# An antibody Fv against a Pseudomonas AAA-type ATPase domain

The surface this antibody covers combines parts of two helices, short stretches of strand, and loops that include both ends of the target chain. It belongs to an ATPase AAA-type core domain-containing protein from Pseudomonas, and the sequence shown may be a single domain of that protein.

Target: MTIPTPRSCLVHGPQGCGKTTNSKAIAKALGLAHVLDSWTPGQATPLLNTLVLTNAFEPNWHFKGRVLSFDQAMQLVDQQVAQP

Starting Fv: VH: EVQLVQSGAEVKKPGSSVKVSCKASGGTSHVYTVSWVRQAPGQGLEWMGGILVFVYSINYAQKFQGRVTITADESTSTAYMELSSLRSEDTAVYYCARQDLTTKNPYPSWGQGTLVTVSS VL: NFMLTQPHSVSESPGKTVTISCTRSSGSITSLYVYWYQQRPGSAPTTVIYRNSNRPSGVPDRFSGSIDSSSNSASLTISGLKTEDEADYYCQSFDDTNLTEVFGGGTKLTVL

Computed backbone of the complex, before any changes:
């Protein structure tokens, strides 16, 4: 029996907020295998297994509410990983 | 405060399946995990698997891989665990535990447990 | 894969202090958070320590959690023991390599 592929999540925040630097930690915390950086509306929308990073704040209903701000994504990371 | 109510006790025959539900109520985050943990009589807690419901990311303990299926319905705040090919050693209390991840107090809340008895 | 090893049982008198250890077999105890659960006979577990050392609201401050990197262990310390503290106690952490949760074997605390 195989484990279902997880759904993609969109993380948004302004340019320079740290999305790219923290992308591996965020993807790990969500259980997502892939990162699509610098996504903009109009590009292909990966529906599965992908952390999608964008500078846009606009709602994107293709993700069906699976949208986090960068601050929310970092809160998720910080809840699981002990800090030195 | 999140409260978890599980489905009622079940008596099952060997070779059958059981599906236990875990419904949450109270002020909840939409980013949360649900873990399933069982306890055989006189034994300790044994993790079976869990789901991050937000993205439907699922992981199983190796021991249960192939026999356990975890699902969730976000619209009803209910998670499910189904265990197939039941044997007498699957007799246990099955607990769900839920952890909301974007709150100030991110600690697990536990359901009341569901006794599953497997006997011929 | 790693294991969390707890003593099978501990006992101590009312008013005294007990420490329950939780030793990680491989990898560092400091890498991911440790949780502690109390289970009274016939009841579901409840969380008494989260994220190594934090107490949920309503858990007395005589419960404390700590990490010792030199022994690769977590500890639950209960001071001012009361008879109501008699329960089973479990530690739990995460395995972020295998993406699993790992529970200790449990410790029966007897208050004599």
């Amino acid at each position: 029996m195989t484990i279902p592929t997880p759904r993609s999540c969109l993380v948004h925040g302004p340019q320079g907020c740290g999305k790219t630097t923290n992308s591996k930690a965020i993807a790990k915390a969500l259980g997502l295998a892939h990162v699509l950086d610098s996504w903009t509306p109009g590009q292909a929308t990966p529906l599965l297994n992908t952390l999608v990073l964008t500078n846009a704040f606009e709602p994107n209903w293709h993700f069906k509410g699976r949208v986090l701000s960068f601050d929310q994504a970092m809160q998720l990371v910080d809840q699981q990983v002990a800090q030195p | 405060e999140v409260q978890l109510v599980q489905s009622g006790a079940e008596v099952k025959k060997p070779g059958s399946s059981v599906k236990v539900s875990c419904k949450a109520s109270g002020g909840t985050s939409h980013v949360y995990t649900v873990s399933w943990v069982r306890q055989a009589p006189g034994q300790g807690l044994e993790w079976m698997g869990g789901i991050l419901v937000f993205v439907y990311s699922i992981n199983y303990a190796q021991k249960f891989q192939g026999r356990v299926t975890i699902t969730a319905d976000e619209s009803t705040s209910t998670a499910y665990m189904e265990l197939s090919s039941l044997r007498s050693e699957d007799t246990a209390v099955y607990y769900c535990a839920r952890q909301d991840l974007t709150t100030k107090n991110p600690y697990p809340s536990w359901g009341q447990g569901t006794l599953v008895t497997v006997s011929s | 894969n790693f294991m969390l090893t707890q003593p099978h049982s501990v006992s101590e008198s009312p008013g005294k202090t007990v420490t329950i250890s939780c030793t990680r077999s491989s990898g560092s105890i400091t890498s991911l958070y440790v949780y502690w659960y109390q289970q009274r006979p016939g009841s579901a577990p409840t969380t008494v320590i989260y994220r190594n050392s934090n107490r949920p609201s309503g858990v007395p401050d005589r419960f404390s959690g700590s990490i010792d990197s030199s022994s690769n262990s977590a500890s639950l310390t209960i001071s001012g023991l009361k008879t109501e503290d008699e329960a089973d106690y479990y530690c739990q952490s995460f395995d972020d390599t295998n993406l699993t949760e790992v529970f200790g074997g449990g410790t029966k605390l007897t208050v004599l």

All structures and outcomes here are computed rather than measured, with each effect drawn from a comparison of predicted interfaces. Residues are numbered sequentially along each chain, not by an antibody scheme. Each variant is built on the running best, initially the starting Fv, and compared with it.

## CDR-H3 and CDR-L1 at the C-terminal helix

The first variant combines heavy-chain T102Q with light-chain Y33I. The threonine only grazes target Q75, while the tyrosine lies along target Q79 to A82 and hydrogen-bonds to the backbone of V81. Predicted affinity is lower. The variant cannot be placed reliably on the target. Isoleucine lacks the tyrosine's flat ring and hydroxyl, a plausible cost, although either mutation could be responsible.

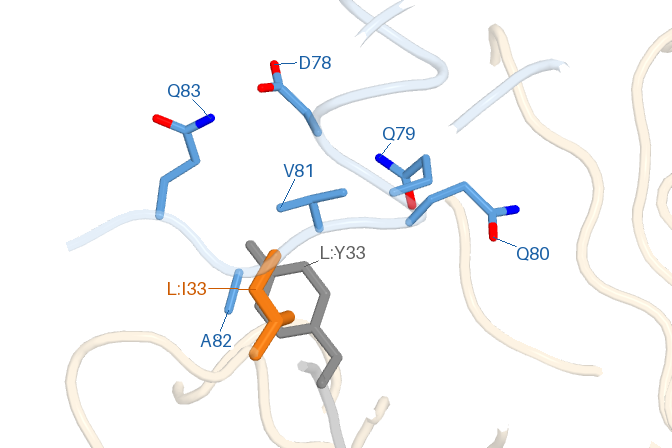
Light-chain Y33I beside target D78 to Q83, with the old side chain in gray, the new one in orange and target residues in blue. Here and below, any dashes link polar atoms that lie close in one sampled model; the text follows the consensus of the predictions, so the two can differ.

## CDR-H2 along the N-terminal segment and strands

Heavy-chain V55Y and I58W come next. V55 shares a backbone hydrogen bond with target R7, and I58 rests against target P4. The pair is predicted to diminish binding greatly, and no dependable complex emerges. Backbone pairing needs a close approach, which two bulky rings may obstruct.

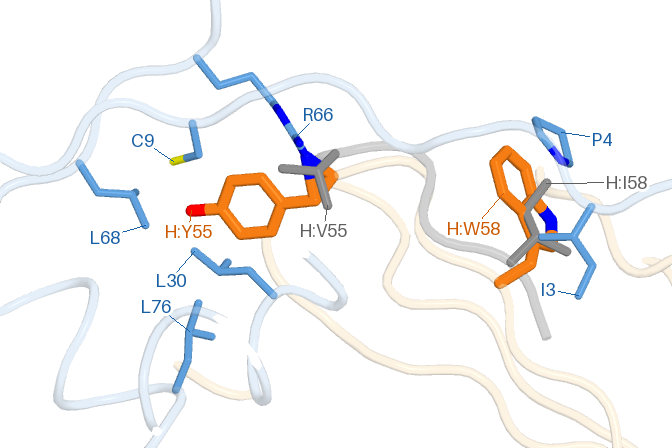
Heavy-chain V55Y and I58W, with target residues including I3, P4, C9 and L30.

Heavy-chain Y56G, made alone, changes a tyrosine that lies against target R7. The modelled interaction gets much weaker, and the binding geometry becomes uncertain. An aromatic ring offers a broad surface to arginine's long side chain. Glycine removes that surface and probably loosens the loop as well.

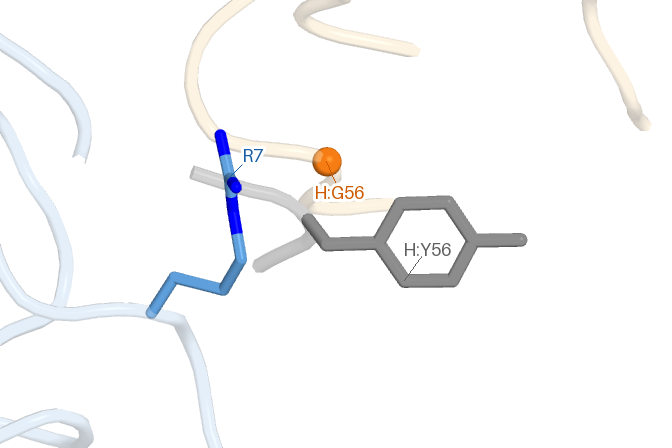
Heavy-chain Y56G next to target R7.

Another variant carries heavy-chain F54W and V55E. The phenylalanine sits among target C9, R66 and L68, next to the valine's backbone bond with target R7. By the model, this Fv is far less likely to bind. It has no well-defined placement. Tryptophan may be too large, or glutamate may be costly to bury near nonpolar residues, and this pair cannot separate the two explanations.

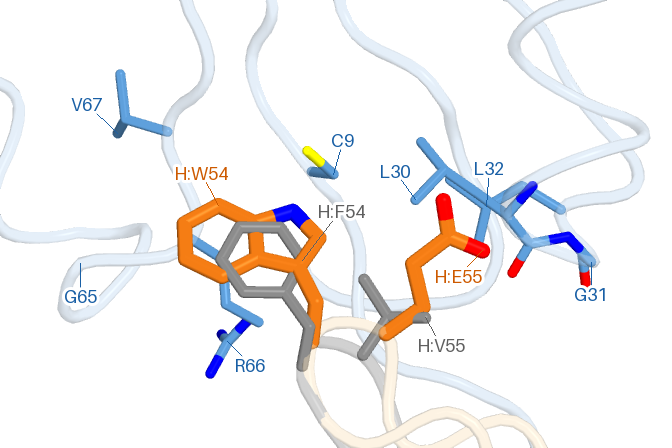
Heavy-chain F54W and V55E, overlaid on the earlier design's pose near target C9, L30 and R66.

## Both chains around target Q79

Heavy-chain P106T is paired with light-chain Y33L. Both original residues touch target Q79, and the tyrosine continues along the chain to target A82. The result is a much poorer predicted binder, with no trustworthy contacts to inspect. Losing proline may relax CDR-H3. Both aliphatic replacements for light-chain Y33 accompany a decline, which suggests that its ring or hydroxyl matters, though neither is tested alone.

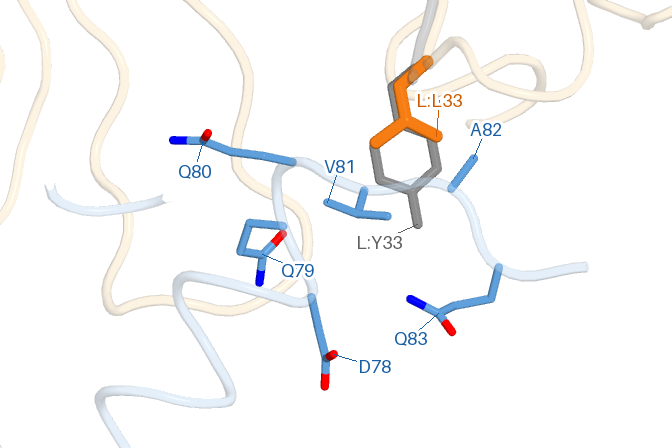
Light-chain Y33L, overlaid on the earlier design's pose beside target D78 to Q83.

Heavy-chain V55Y now appears with light-chain R51Y. The valine pairs with the backbone of target R7, and the CDR-L2 arginine hydrogen-bonds to target Q79. Predicted affinity is far lower, and the complex is poorly defined. Crowding in CDR-H2 would explain both variants containing V55Y, but losing the arginine's bond could also contribute.

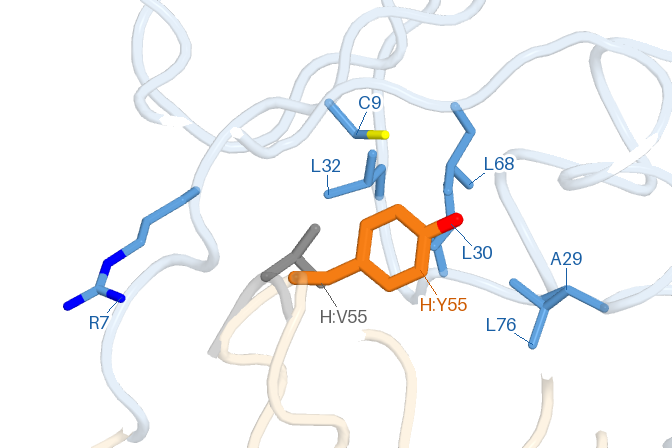
Heavy-chain V55Y, overlaid on the earlier design's pose near target R7, C9, L30 and L32.

## CDR-L3 and CDR-H2 around target L30 and G31

Light-chain L99R changes a CDR-L3 leucine that has no consistent contact with the target. The mutation is predicted to boost binding and joins the running best. The arginine reaches target G31, just past the end of a helix, where exposed backbone carbonyls probably suit a long, positive side chain. Among other shifts, light-chain S31 gains a backbone hydrogen bond with target A82, while light-chain Y33 loses its bond to target V81.

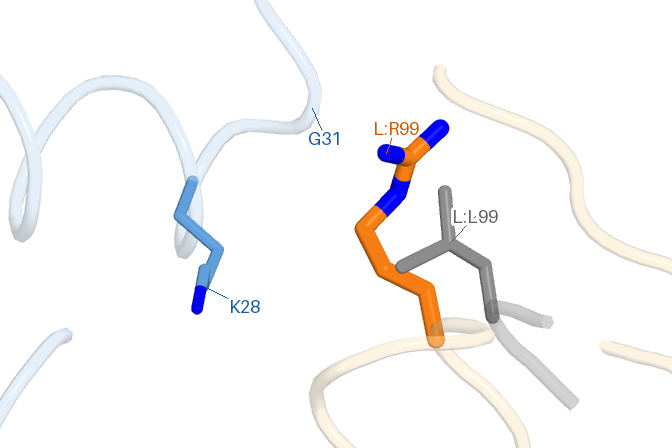
Light-chain L99R with target K28 and G31.

On this background come heavy-chain F54Q and S57N. F54 still contacts target C9, R66 and L68, and the serine hydrogen-bonds to the backbone of target L30. The modelled interaction weakens sharply, leaving no reliable arrangement of the partners. Polar glutamine is probably a poor substitute for a ring in this largely nonpolar spot, and asparagine may not reproduce the serine's bond.

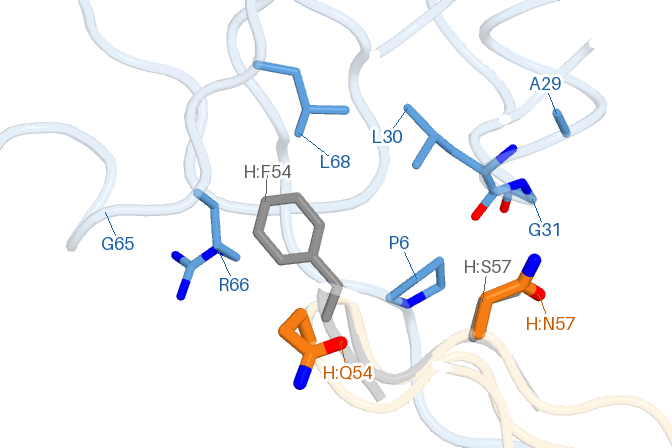
Heavy-chain F54Q and S57N, overlaid on the earlier design's pose near target P6, L30, R66 and L68.

Heavy-chain F54W is then made by itself, altering the ring that meets target C9, R66 and L68. This variant is far less likely to bind, by the model, and its position on the target is unresolved. Tryptophan therefore causes a large predicted loss even without heavy-chain V55E. The site seems to require phenylalanine's size and shape as well as its nonpolar character.

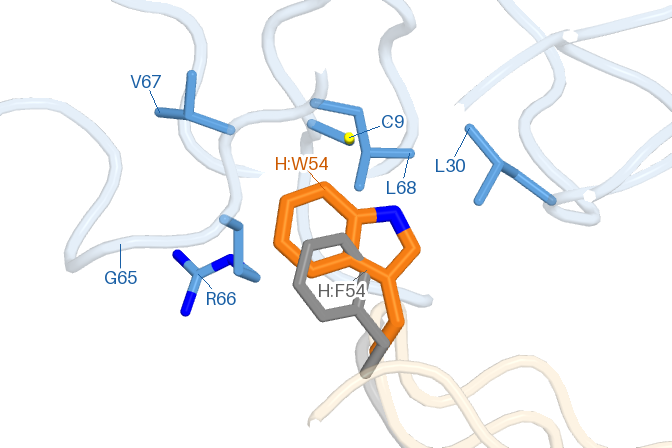
Heavy-chain F54W, overlaid on the earlier design's pose among target C9, L30, R66 and L68.

The next variant joins heavy-chain L52F to light-chain L32P. The heavy-chain leucine touches target L30, and the light-chain leucine touches target Q80 and V81. Predicted affinity is higher, so both mutations are carried forward.

The new phenylalanine keeps the contact with target L30 and also reaches Q83 and P84, while the proline retains target V81. Heavy-chain T33 now meets the target's tail and heavy-chain F54 gains target L30, although CDR-L1 gives up some contacts. The larger ring may fill space between helix and tail, and proline may stiffen CDR-L1, but neither can take the credit alone.

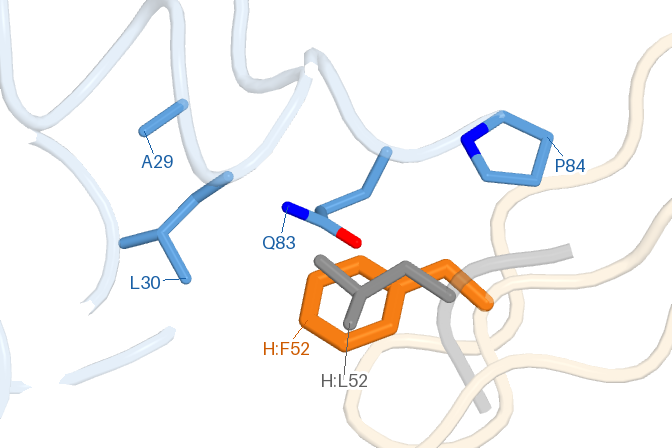
Heavy-chain L52F with target A29, L30, Q83 and P84.

Heavy-chain S57T is combined with light-chain R99L. In the running best, the serine touches target P6 and hydrogen-bonds to the backbone of target P84. The arginine bonds to the backbones of target K28 and Q83 and lies against G31 and A82. Together the mutations are predicted to diminish binding severely, and no clear bound structure results. Leucine's side chain cannot bridge helix and tail through hydrogen bonds, which fits the earlier advantage of arginine. Threonine's extra methyl group may add a penalty of its own.

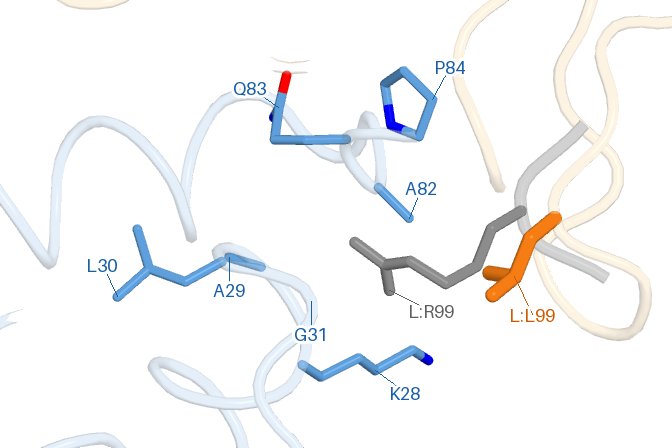
Light-chain R99L, overlaid on the earlier design's pose near target K28, G31, A82 and Q83.

## Heavy-chain side chains against the helices and strands

Heavy-chain T102L changes a CDR-H3 threonine that only brushes target Q75 and L76. The modelled interaction gets stronger, and the variant becomes the running best. Leucine lies across target Q72, Q75 and L76, and the backbones of heavy-chain L102 and T103 both hydrogen-bond to target Q79. A few contacts disappear elsewhere, including a salt bridge between heavy-chain E74 and target R7. The longer nonpolar side chain probably covers target L76 and the methylene groups of the neighboring glutamines, seating the loop on the helix.

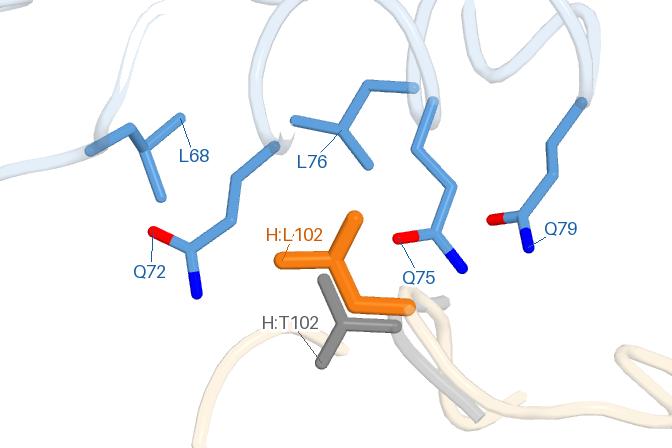
Heavy-chain T102L with target L68, Q72, Q75, L76 and Q79.

Heavy-chain F52V and I58M alter residues that rest on target L30 and P4, respectively. This Fv is a poorer predicted binder. Methionine keeps the contact with target P4, but valine scarcely reaches target A29 and L30. Heavy-chain F54 also loses target L30, and light-chain D96 loses its salt bridge to target K28, while heavy-chain S57 picks up target G31. Thinner packing around target L30 is the likeliest cause, although a cost from methionine cannot be excluded.

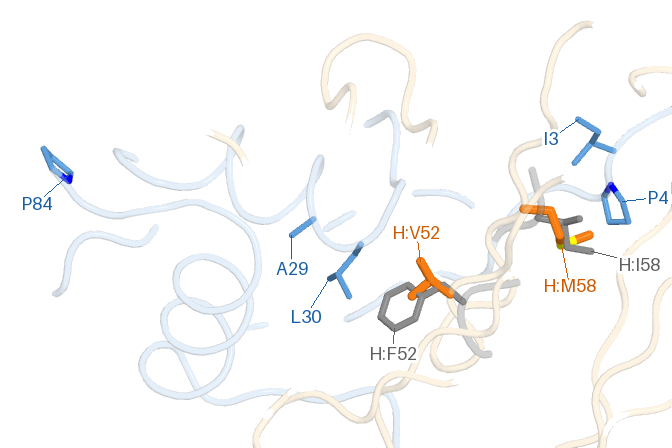
Heavy-chain F52V and I58M with target I3, P4, A29, L30 and P84.

Heavy-chain G50Y comes together with heavy-chain L102N. The glycine makes only glancing contact with target P84, while the leucine covers target Q72, Q75 and L76 and bonds through its backbone to Q79. Predicted affinity is much lower, and the new contacts cannot be assigned with confidence. Tyrosine may crowd the target's tail. Asparagine, like threonine and glutamine at the same position, may be too polar to match leucine's packing.

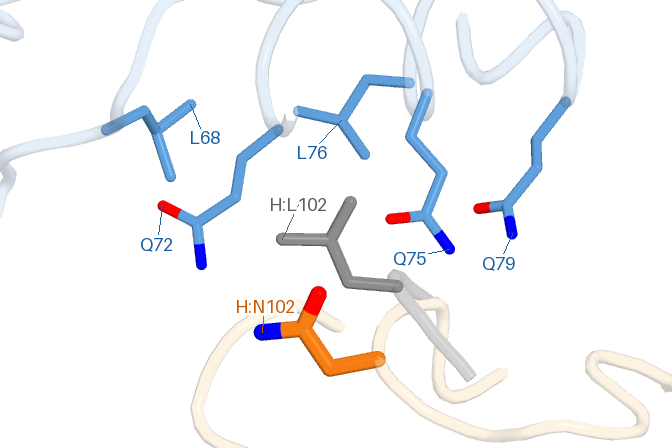
Heavy-chain L102N, overlaid on the earlier design's pose beside target Q72, Q75, L76 and Q79.

Heavy-chain V55F is a single mutation at the valine that pairs with the backbone of target R7 and now also touches target L32. By the model, binding becomes far less likely. The backbone bond survives, the ring reaches target C9 and L30, and heavy-chain E74 gains salt bridges to target R7 and R66. However, heavy-chain F52 loses target L30, and heavy-chain F54 loses both target C9 and L30 despite a new backbone bond to target R66. The added ring appears to displace its neighbors from their sites. Limited room would also fit the variants with tyrosine or glutamate here.

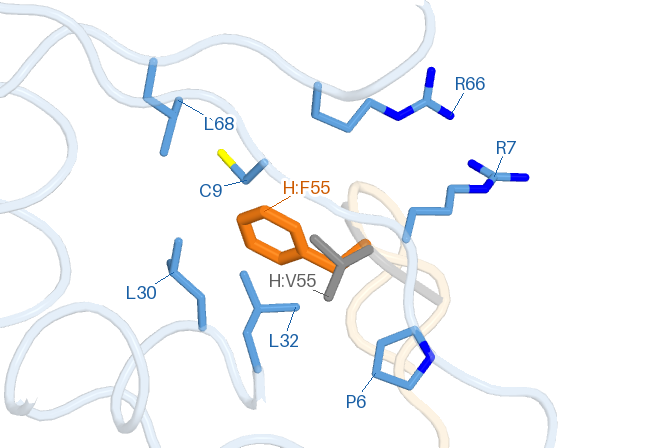
Heavy-chain V55F among target R7, C9, L30, L32 and R66.

## The whole interface

The best design overall carries heavy-chain L52F and T102L with light-chain L32P and L99R. It is a far better predicted binder than the starting Fv, and its interface is modelled with confidence.

Final Fv: VH: EVQLVQSGAEVKKPGSSVKVSCKASGGTSHVYTVSWVRQAPGQGLEWMGGIFVFVYSINYAQKFQGRVTITADESTSTAYMELSSLRSEDTAVYYCARQDLLTKNPYPSWGQGTLVTVSS VL: NFMLTQPHSVSESPGKTVTISCTRSSGSITSPYVYWYQQRPGSAPTTVIYRNSNRPSGVPDRFSGSIDSSSNSASLTISGLKTEDEADYYCQSFDDTNRTEVFGGGTKLTVL

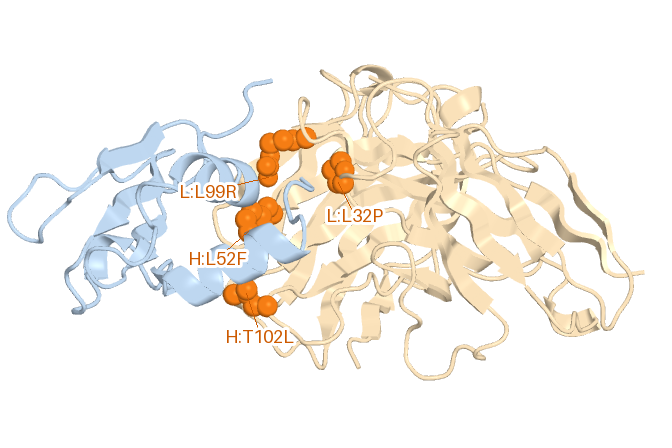
The whole final complex, with the target in pale blue, the binder in pale orange and the side chains that differ from the start as orange spheres.

The predictions favor a closely fitted, largely nonpolar CDR-H2. Phenylalanines at heavy-chain 52 and 54 share target L30, and the latter also covers target C9, R66 and L68. A compact valine at heavy-chain 55 pairs with the backbone of target R7, while heavy-chain Y56 lays its ring against the same residue.

Elsewhere, they favor a nonpolar leucine at heavy-chain 102 against the target's C-terminal helix, and an arginine at light-chain 99 to donate hydrogen bonds to the backbones of target K28 and Q83. Heavy-chain F52, S57 and P106 and light-chain P32, Y33 and R51 also look worth keeping, though the evidence for them comes only from paired mutations.

The changes most clearly disfavored are enlarging heavy-chain F54 or V55 and stripping the side chain from heavy-chain Y56. With less certainty, the predictions also argue against polar residues at heavy-chain 54 or 102, a small residue at heavy-chain 52, bulky rings at heavy-chain 50 or 58, and an aliphatic replacement for light-chain Y33.